# Side-chain requirements at a nanobody–hydrolase interface

## The starting design

The starting design was a 125-residue nanobody (VHH), modelled against a patch of helices and loops on a HAD-IB family hydrolase from Gammaproteobacteria. All structures and binding outcomes described here were predicted in silico, and none was measured.

Target sequence: MNEVAAFFDVDETIINFKSMFSFYEYWCKEKGLLTQYSEYTSRLKQDMQSGKRRELLNKDYYQQFTHVHLDALKKSGQEWFQQCLNKNIFISETISELRFHQKNGITPVFVSGSMLPVLQPIADHLGVKNIICAPLIINEEGVLTGKIGTPQTIGSGKKEALLSFCDENDIRAEDCYAYGDDISDIPMLEATGHPVCVGKNIRLMDYAALKGWRNI

Starting nanobody: QVQLVESGGGSVQAGGSLRLSCAASGKTSDFYRMGWFRQAPGKEREGVAALSIKGGKTYYADSVKGRFTVSLDNAKNTVYLQMNSLKPEDTALYYCAAGSPYAGSSRVDFNVDYWGQGTQVTVSA

Modelled complex:
Amino acid sequence: MNEVAAFFDVDETIINFKSMFSFYEYWCKEKGLLTQYSEYTSRLKQDMQSGKRRELLNKDYYQQFTHVHLDALKKSGQEWFQQCLNKNIFISETISELRFHQKNGITPVFVSGSMLPVLQPIADHLGVKNIICAPLIINEEGVLTGKIGTPQTIGSGKKEALLSFCDENDIRAEDCYAYGDDISDIPMLEATGHPVCVGKNIRLMDYAALKGWRNI
Amino acid sequence: QVQLVESGGGSVQAGGSLRLSCAASGKTSDFYRMGWFRQAPGKEREGVAALSIKGGKTYYADSVKGRFTVSLDNAKNTVYLQMNSLKPEDTALYYCAAGSPYAGSSRVDFNVDYWGQGTQVTVSA
């Protein structure tokens, strides 16, 4: 009997917002970094309009935490998530899928371009123990370098990381489920035997219709 | 409660070999991966070699493939790094590392929950 996993994108799949940007806003407010926040959001908007690739935008996000101690990020992530819980943040259809898998002994796994300090509180709240995410590069003093390792968990990197997880745990990807909300998730979704599209992204919905994939 | 203790570092001339050991104690049953990282002066710490506990699979940074071998002695809870054909650029402080439970995405640069204190490897030209 083969172990089965269910892989979930987090932003706009599990939660109804983008955790990375929500967390950075919170972090900058709490640390008095409002000028840095304003400069980052202005650069991000310009870079998106000029067509800068998602992989580079994601790397730029992590550069904002250069010289920050990991323990400070972990503590801030816990506090940020407690504030998030003051609102209705979970996508109920996806949570129902998660609870169904948990009841049936199917291992849930987060797959996200975000980092562990942001994802860990969400995972703990939902009883998810496996997180595939941006591998932070940290020096011996526990301080972030602003760089991330490989693979970067964006687009095809999500697929690569998912397949590595499956291989490492003797799991057949064709037996597994995957949940995503955007066209960038197609590589991850295609890698599994039970892909599920979440939400109303028209391009992904059209792709899912052509492939006969579930849409929730 | 978990402790990782490295040994086997030292000085060697280029072309030589060293074998690093890392003895793990405490609650090790939840480890998903063990491995080795290194940090050269003025550089960032980087993953070198890793071993998957469940499946026994091994992973290597491109710079050390074919020269380094990571292995595990389950009976002793000890992970080894056999370093052959050493080059001056391999000079670094080498750290034993363990992750528990699975987090991160990199095979070699895995998310580390437990670090050793490090052992120095110096390779002279």

Residues are numbered sequentially along each chain. The nanobody's CDR3 lay along a target loop, where Y102 and G104 made backbone hydrogen bonds with target I131. Binder Y102 also rested against target I132 and F165, and A103 against target L116. From CDR1 and CDR2, R33, K54 and K57 formed salt bridges with target E168, E3 and D167, respectively.

## CDR3 and its neighbouring loops

Round 1 introduced P101N into CDR3, and the variant's affinity was estimated to be higher than that of the starting design. Both proline and asparagine only grazed target K129, so direct contact did not explain the gain. Binder G104, however, acquired a backbone hydrogen bond with target C133, suggesting that removing proline let the loop settle differently. This variant became the template, the best design so far and the basis for subsequent substitutions.

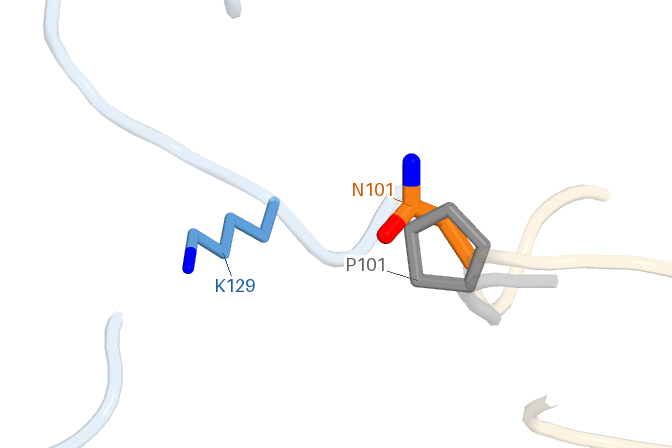
P101N beside target K129, with the old side chain in gray, the new one in orange and the target in blue. The close-ups each come from a single predicted structure, whose polar contacts are dashed; a bond that most other predictions lack is treated as absent in the text.

With S52V/S106R in place in round 2, the binder roughly matched the template in predicted binding. Valine in CDR2 lost the serine's hydrogen bond to target E168, and arginine in CDR3 lost that to the backbone of target T150. The pose shifted, and binder Y32 and Y59 formed hydrogen bonds to E168, perhaps compensating. The template was retained.

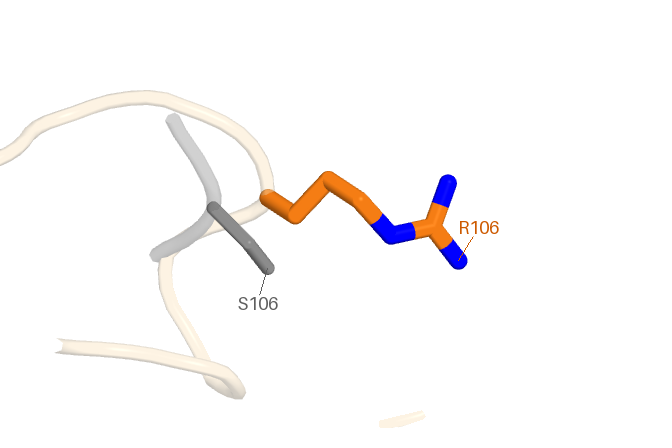
S106R, with the old binder laid onto the new pose and no target residue near enough to draw.

Round 3 concerned K54Q/A103M, which greatly worsened predicted binding. Binder K54 had paired with target E3, and A103 had sat against target L116. The variant could not be placed reliably, so lost charge and crowding by methionine both remained conjectures. Neither substitution was kept.

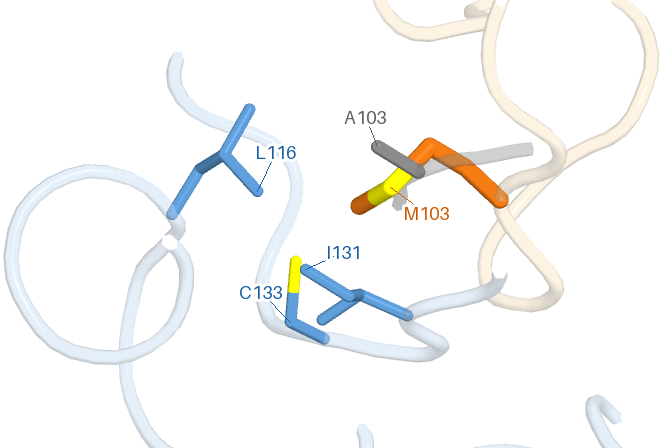
A103M, laid onto the earlier design's pose, with target L116, I131 and C133.

In round 4, Y32F/S105A made predicted binding weaker and was discarded. Each substitution removed a hydroxyl group: binder Y32 had hydrogen-bonded to target N169, and S105 to the backbone of target P151. Their replacements made only glancing contacts in a shifted pose. Either hydroxyl could have helped to hold the binder in position.

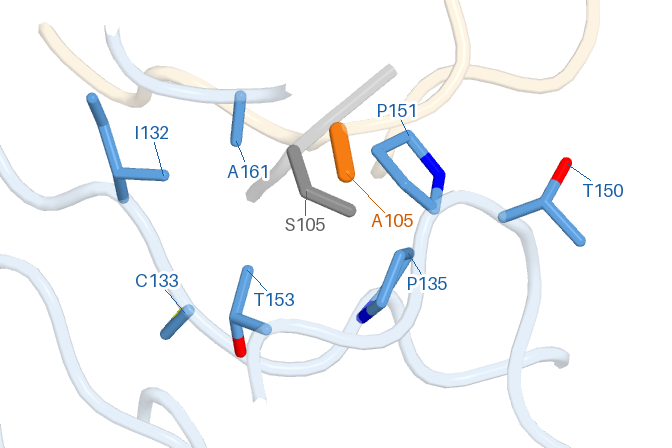
S105A among target C133, P135, T150 and P151.

When S52T/I53W/Y59S/S105T was made in round 5, recognition of the target was predicted to improve. Binder T52 and T105 still lay against target E168 and P151, respectively, without the serines' hydrogen bonds. W53, like the isoleucine before it, made no lasting contact, and S59 gave up the tyrosine's contact with E168. The benefit may have been indirect, since binder Y32 gained a hydrogen bond to E168 and R107 one to the backbone of target S164. No single substitution could be credited, and all four entered the template.

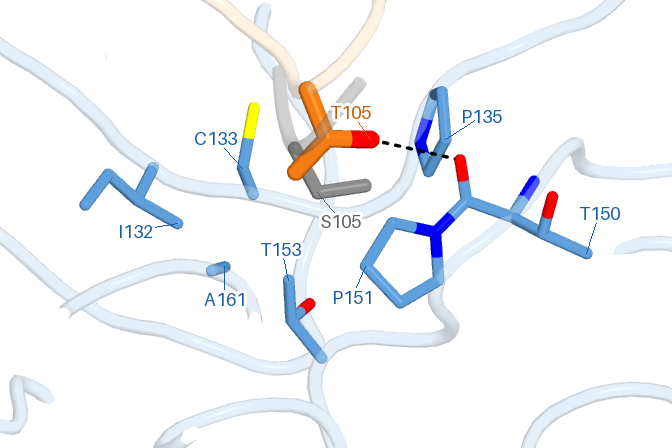
S105T among target C133, P135, T150 and P151.

## The acidic patch and the adjoining target loop

The Y32S/R107S variant of round 6 had an estimated affinity far below the template's and was dropped. Binder Y32 had hydrogen-bonded to target E168 and N169, while R107 had formed salt bridges with target D167 and E168. Serine was probably too short to replace either, although no dependable pose emerged to show this.

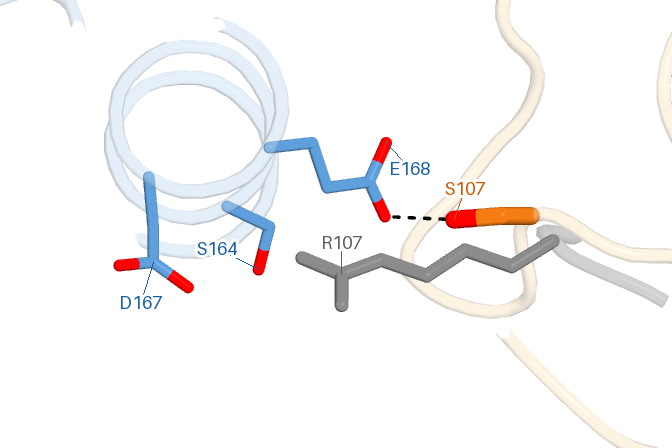
R107S with target S164, D167 and E168.

Carrying R33K/G55K in round 7, the binder was predicted to outperform the template by a wide margin. Lysine at CDR1 position 33 preserved the salt bridge with target E168. In CDR2, where glycine had made no stable contact, K55 formed a salt bridge with target E3 and a hydrogen bond to the backbone of target N169. This added charge beside an acidic surface was the likelier source of the gain, though it was not tested alone. Both lysines were carried forward.

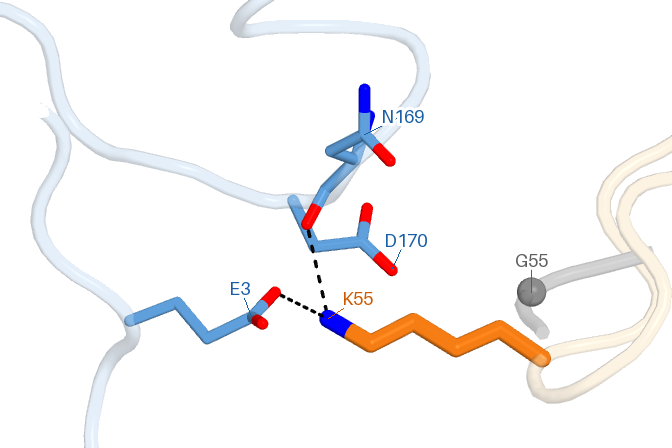
G55K with target E3, N169 and D170.

Round 8 brought N101R/Y102F, which improved computed binding. Binder R101 kept the asparagine's contacts with target K129, and its longer, charged side chain also lay against target Q120 and formed a salt bridge with D124. F102 reproduced the tyrosine's contacts with target N130, I131, I132 and F165, suggesting that the hydroxyl was dispensable. The contacts pointed to arginine without isolating its effect, and the pair joined the template.

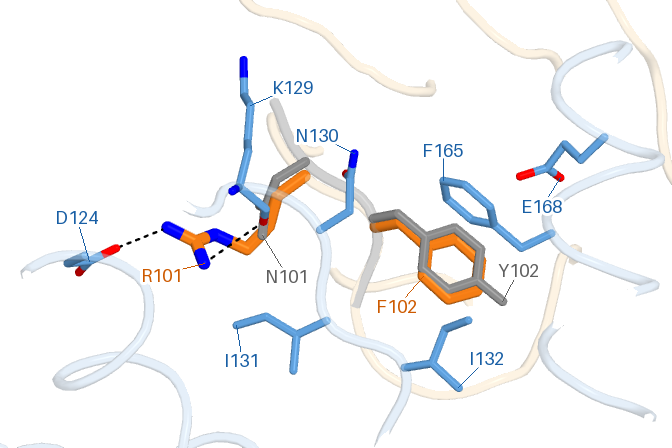
N101R and Y102F with target D124, K129, N130, I131, I132 and F165.

In round 9, Y32R made modelled binding much weaker and was rejected. Arginine hydrogen-bonded to target N130 and N169, but lost the tyrosine's bond to target E168 and its close fit against N169. Binder K55 also lost its links to target E3 and N169. Extra positive charge thus appeared unhelpful where it disturbed existing interactions.

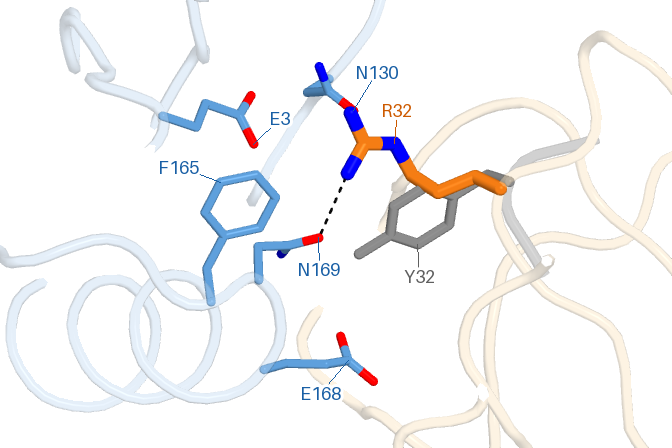
Y32R with target E3, N130, F165, E168 and N169.

Once R107N was made in round 10, recognition was predicted to deteriorate. Asparagine still touched target E168 but, being neutral, could not maintain the salt bridges with D167 and E168. Charge pairing therefore seemed to matter at this CDR3 position, and the template kept its arginine.

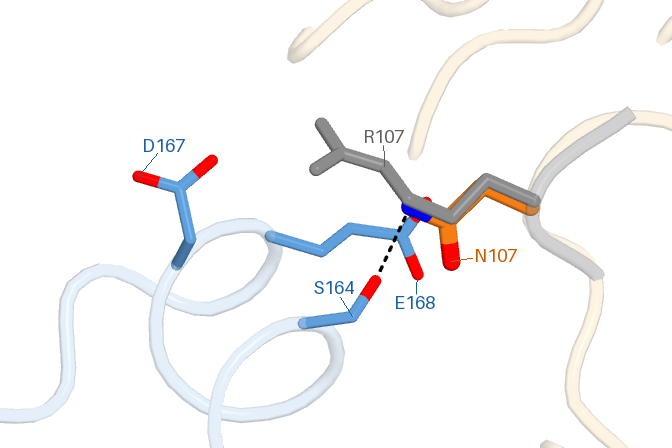
R107N with target S164, D167 and E168.

## The centre of CDR3

Round 11 tested F102L, whose estimated affinity was far lower than the template's. Leucine still contacted target N130, I132 and F165, but its backbone hydrogen bond to N130 disappeared, as did those from binder S100 to target K129 and from G104 to target C133. The flat aromatic ring may have positioned the surrounding backbone in a way that a branched side chain could not. F102 was retained.

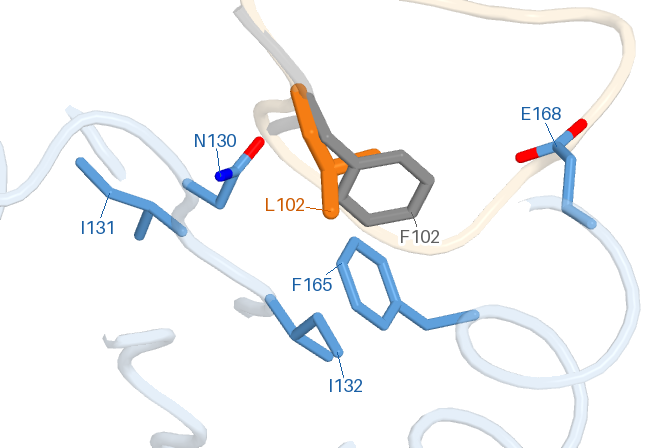
F102L with target N130, I131, I132 and F165.

With S59W/R101S in round 12, the binder fell far short of the template in predicted binding. Tryptophan in CDR2 made fuller contact with target E168, although binder T52 and K57 ceased to rest on that residue. S101 lost the arginine's contacts with target Q120, D124 and K129. That loss plausibly contributed, but the substitutions were not separated, and neither was adopted.

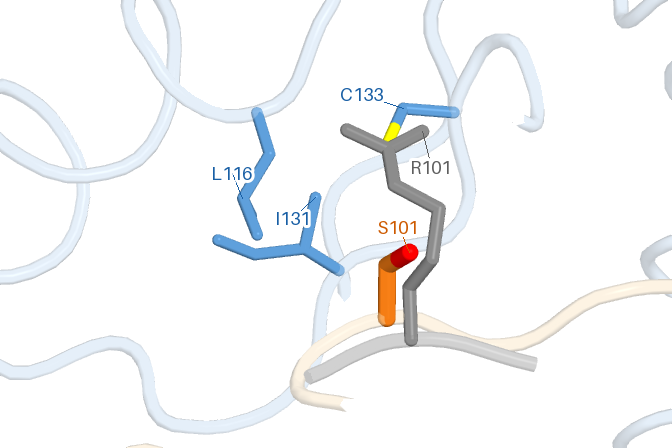
R101S, with the old binder laid onto the new pose, near target L116, I131 and C133.

Round 13 examined R101G/F102S, which sharply worsened predicted binding and was set aside. Glycine merely brushed target K129, and serine made a backbone hydrogen bond there in place of the ring's contacts with target N130, I132 and F165. Losing both this packing and the salt bridge to target D124 probably left CDR3 poorly anchored.

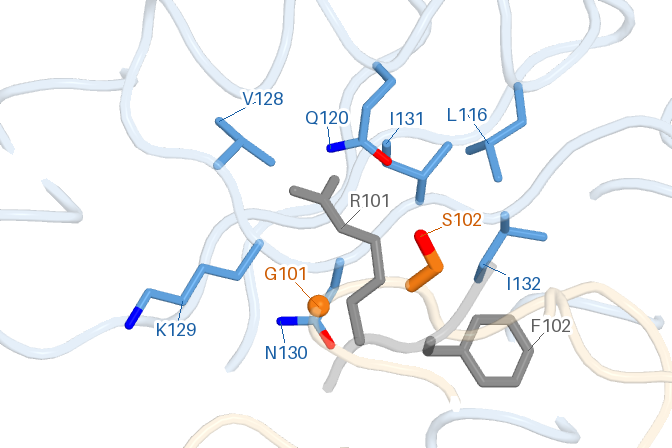
R101G and F102S with target Q120, K129, N130, I131 and I132.

In round 14, S100Y/F102Y/A103L/G104A made computed binding much weaker, leaving the template unchanged. Binder positions 100, 102 and 104 lost their backbone hydrogen bonds along target K129 to C133, and L103 lost the alanine's contact with target L116. Because tyrosine at 102 had served in earlier templates, added bulk at the other positions was the more likely cause.

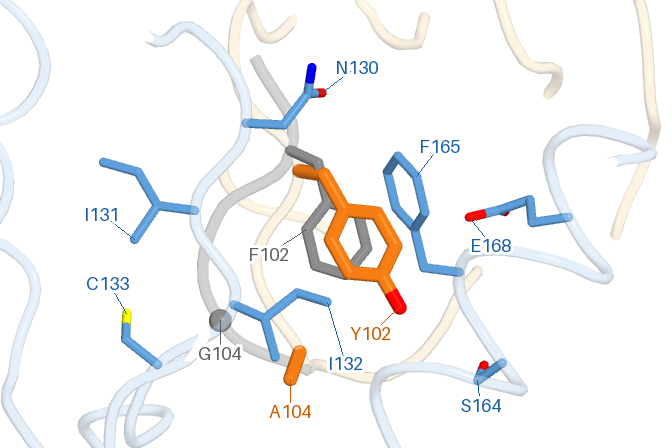
F102Y and G104A with target N130, I131, I132, C133 and F165.

After D30W/F102R/G104F/N111S was introduced in round 15, recognition was expected to deteriorate severely. Binder R102 formed a salt bridge with target E3 but abandoned I131 and I132, and F104 lost the backbone bond to target C133. Binder positions 30 and 111 went from marginal contact to none that persisted. Disruption of central CDR3 seemed the likeliest explanation, and the variant was not taken forward.

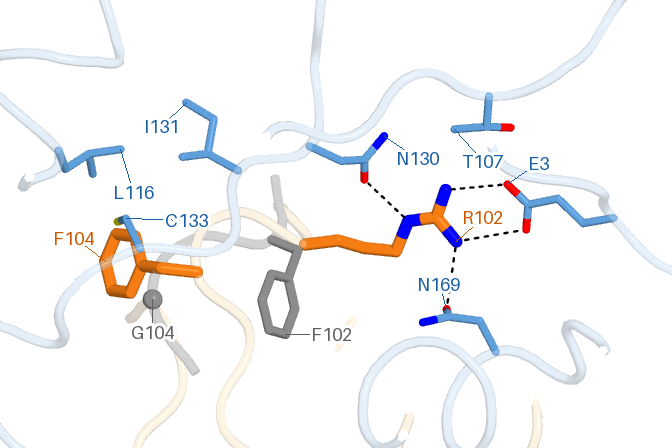
F102R and G104F with target E3, L116, N130, I131, C133 and N169.

The A103S variant of round 16 had an estimated affinity far below the template's and was discarded. Serine did not sustain the alanine's contact with target L116. The pose shifted, and binder R101 lost its salt bridge with target D124. A polar hydroxyl was presumably ill suited to a site where a methyl group had met a leucine.

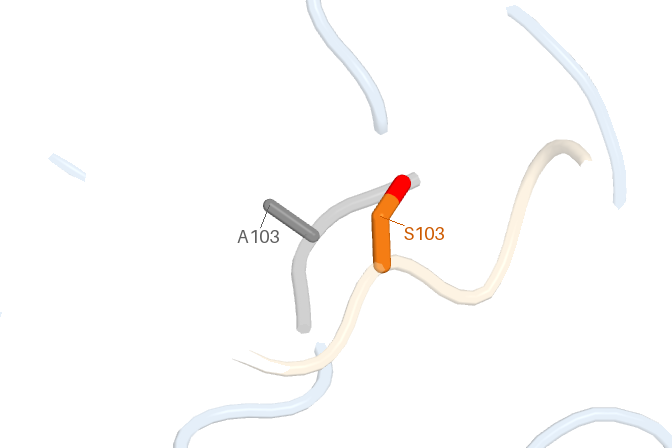
A103S, with the old binder laid onto the new pose and no target residue near enough to draw.

## The interface as a whole

The best design was the template from round 8, which carried R33K/S52T/I53W/G55K/Y59S/P101R/Y102F/S105T. Its interface was modelled with confidence, and its predicted binding was far better than that of the starting design.

Final nanobody: QVQLVESGGGSVQAGGSLRLSCAASGKTSDFYKMGWFRQAPGKEREGVAALTWKKGKTSYADSVKGRFTVSLDNAKNTVYLQMNSLKPEDTALYYCAAGSRFAGTSRVDFNVDYWGQGTQVTVSA

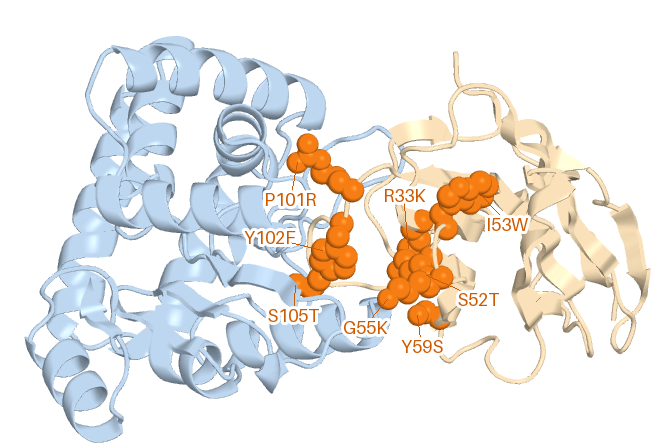
The final complex, with the target in pale blue, the binder in pale orange and side chains that differ from the start as orange spheres.

The predictions favored a CDR3 whose backbone paired with target K129 to C133. This arrangement went with arginine at binder position 101 reaching target D124, an aromatic ring at 102 against target I132 and F165, and a small nonpolar alanine at 103 beside target L116. Glycine at 104 and a hydroxyl-bearing residue at 105 also appeared suitable, although both were varied only in combination.

At the acidic patch, the predictions favored long basic side chains at binder positions 33, 55, 57 and 107, facing target E3, D167, E168 and D170, with binder Y32 hydrogen-bonding to E168 and N169. They argued against replacing that tyrosine, even with arginine, and against removing the charge at 107, giving up the ring at 102, or adding polarity or bulk at 103.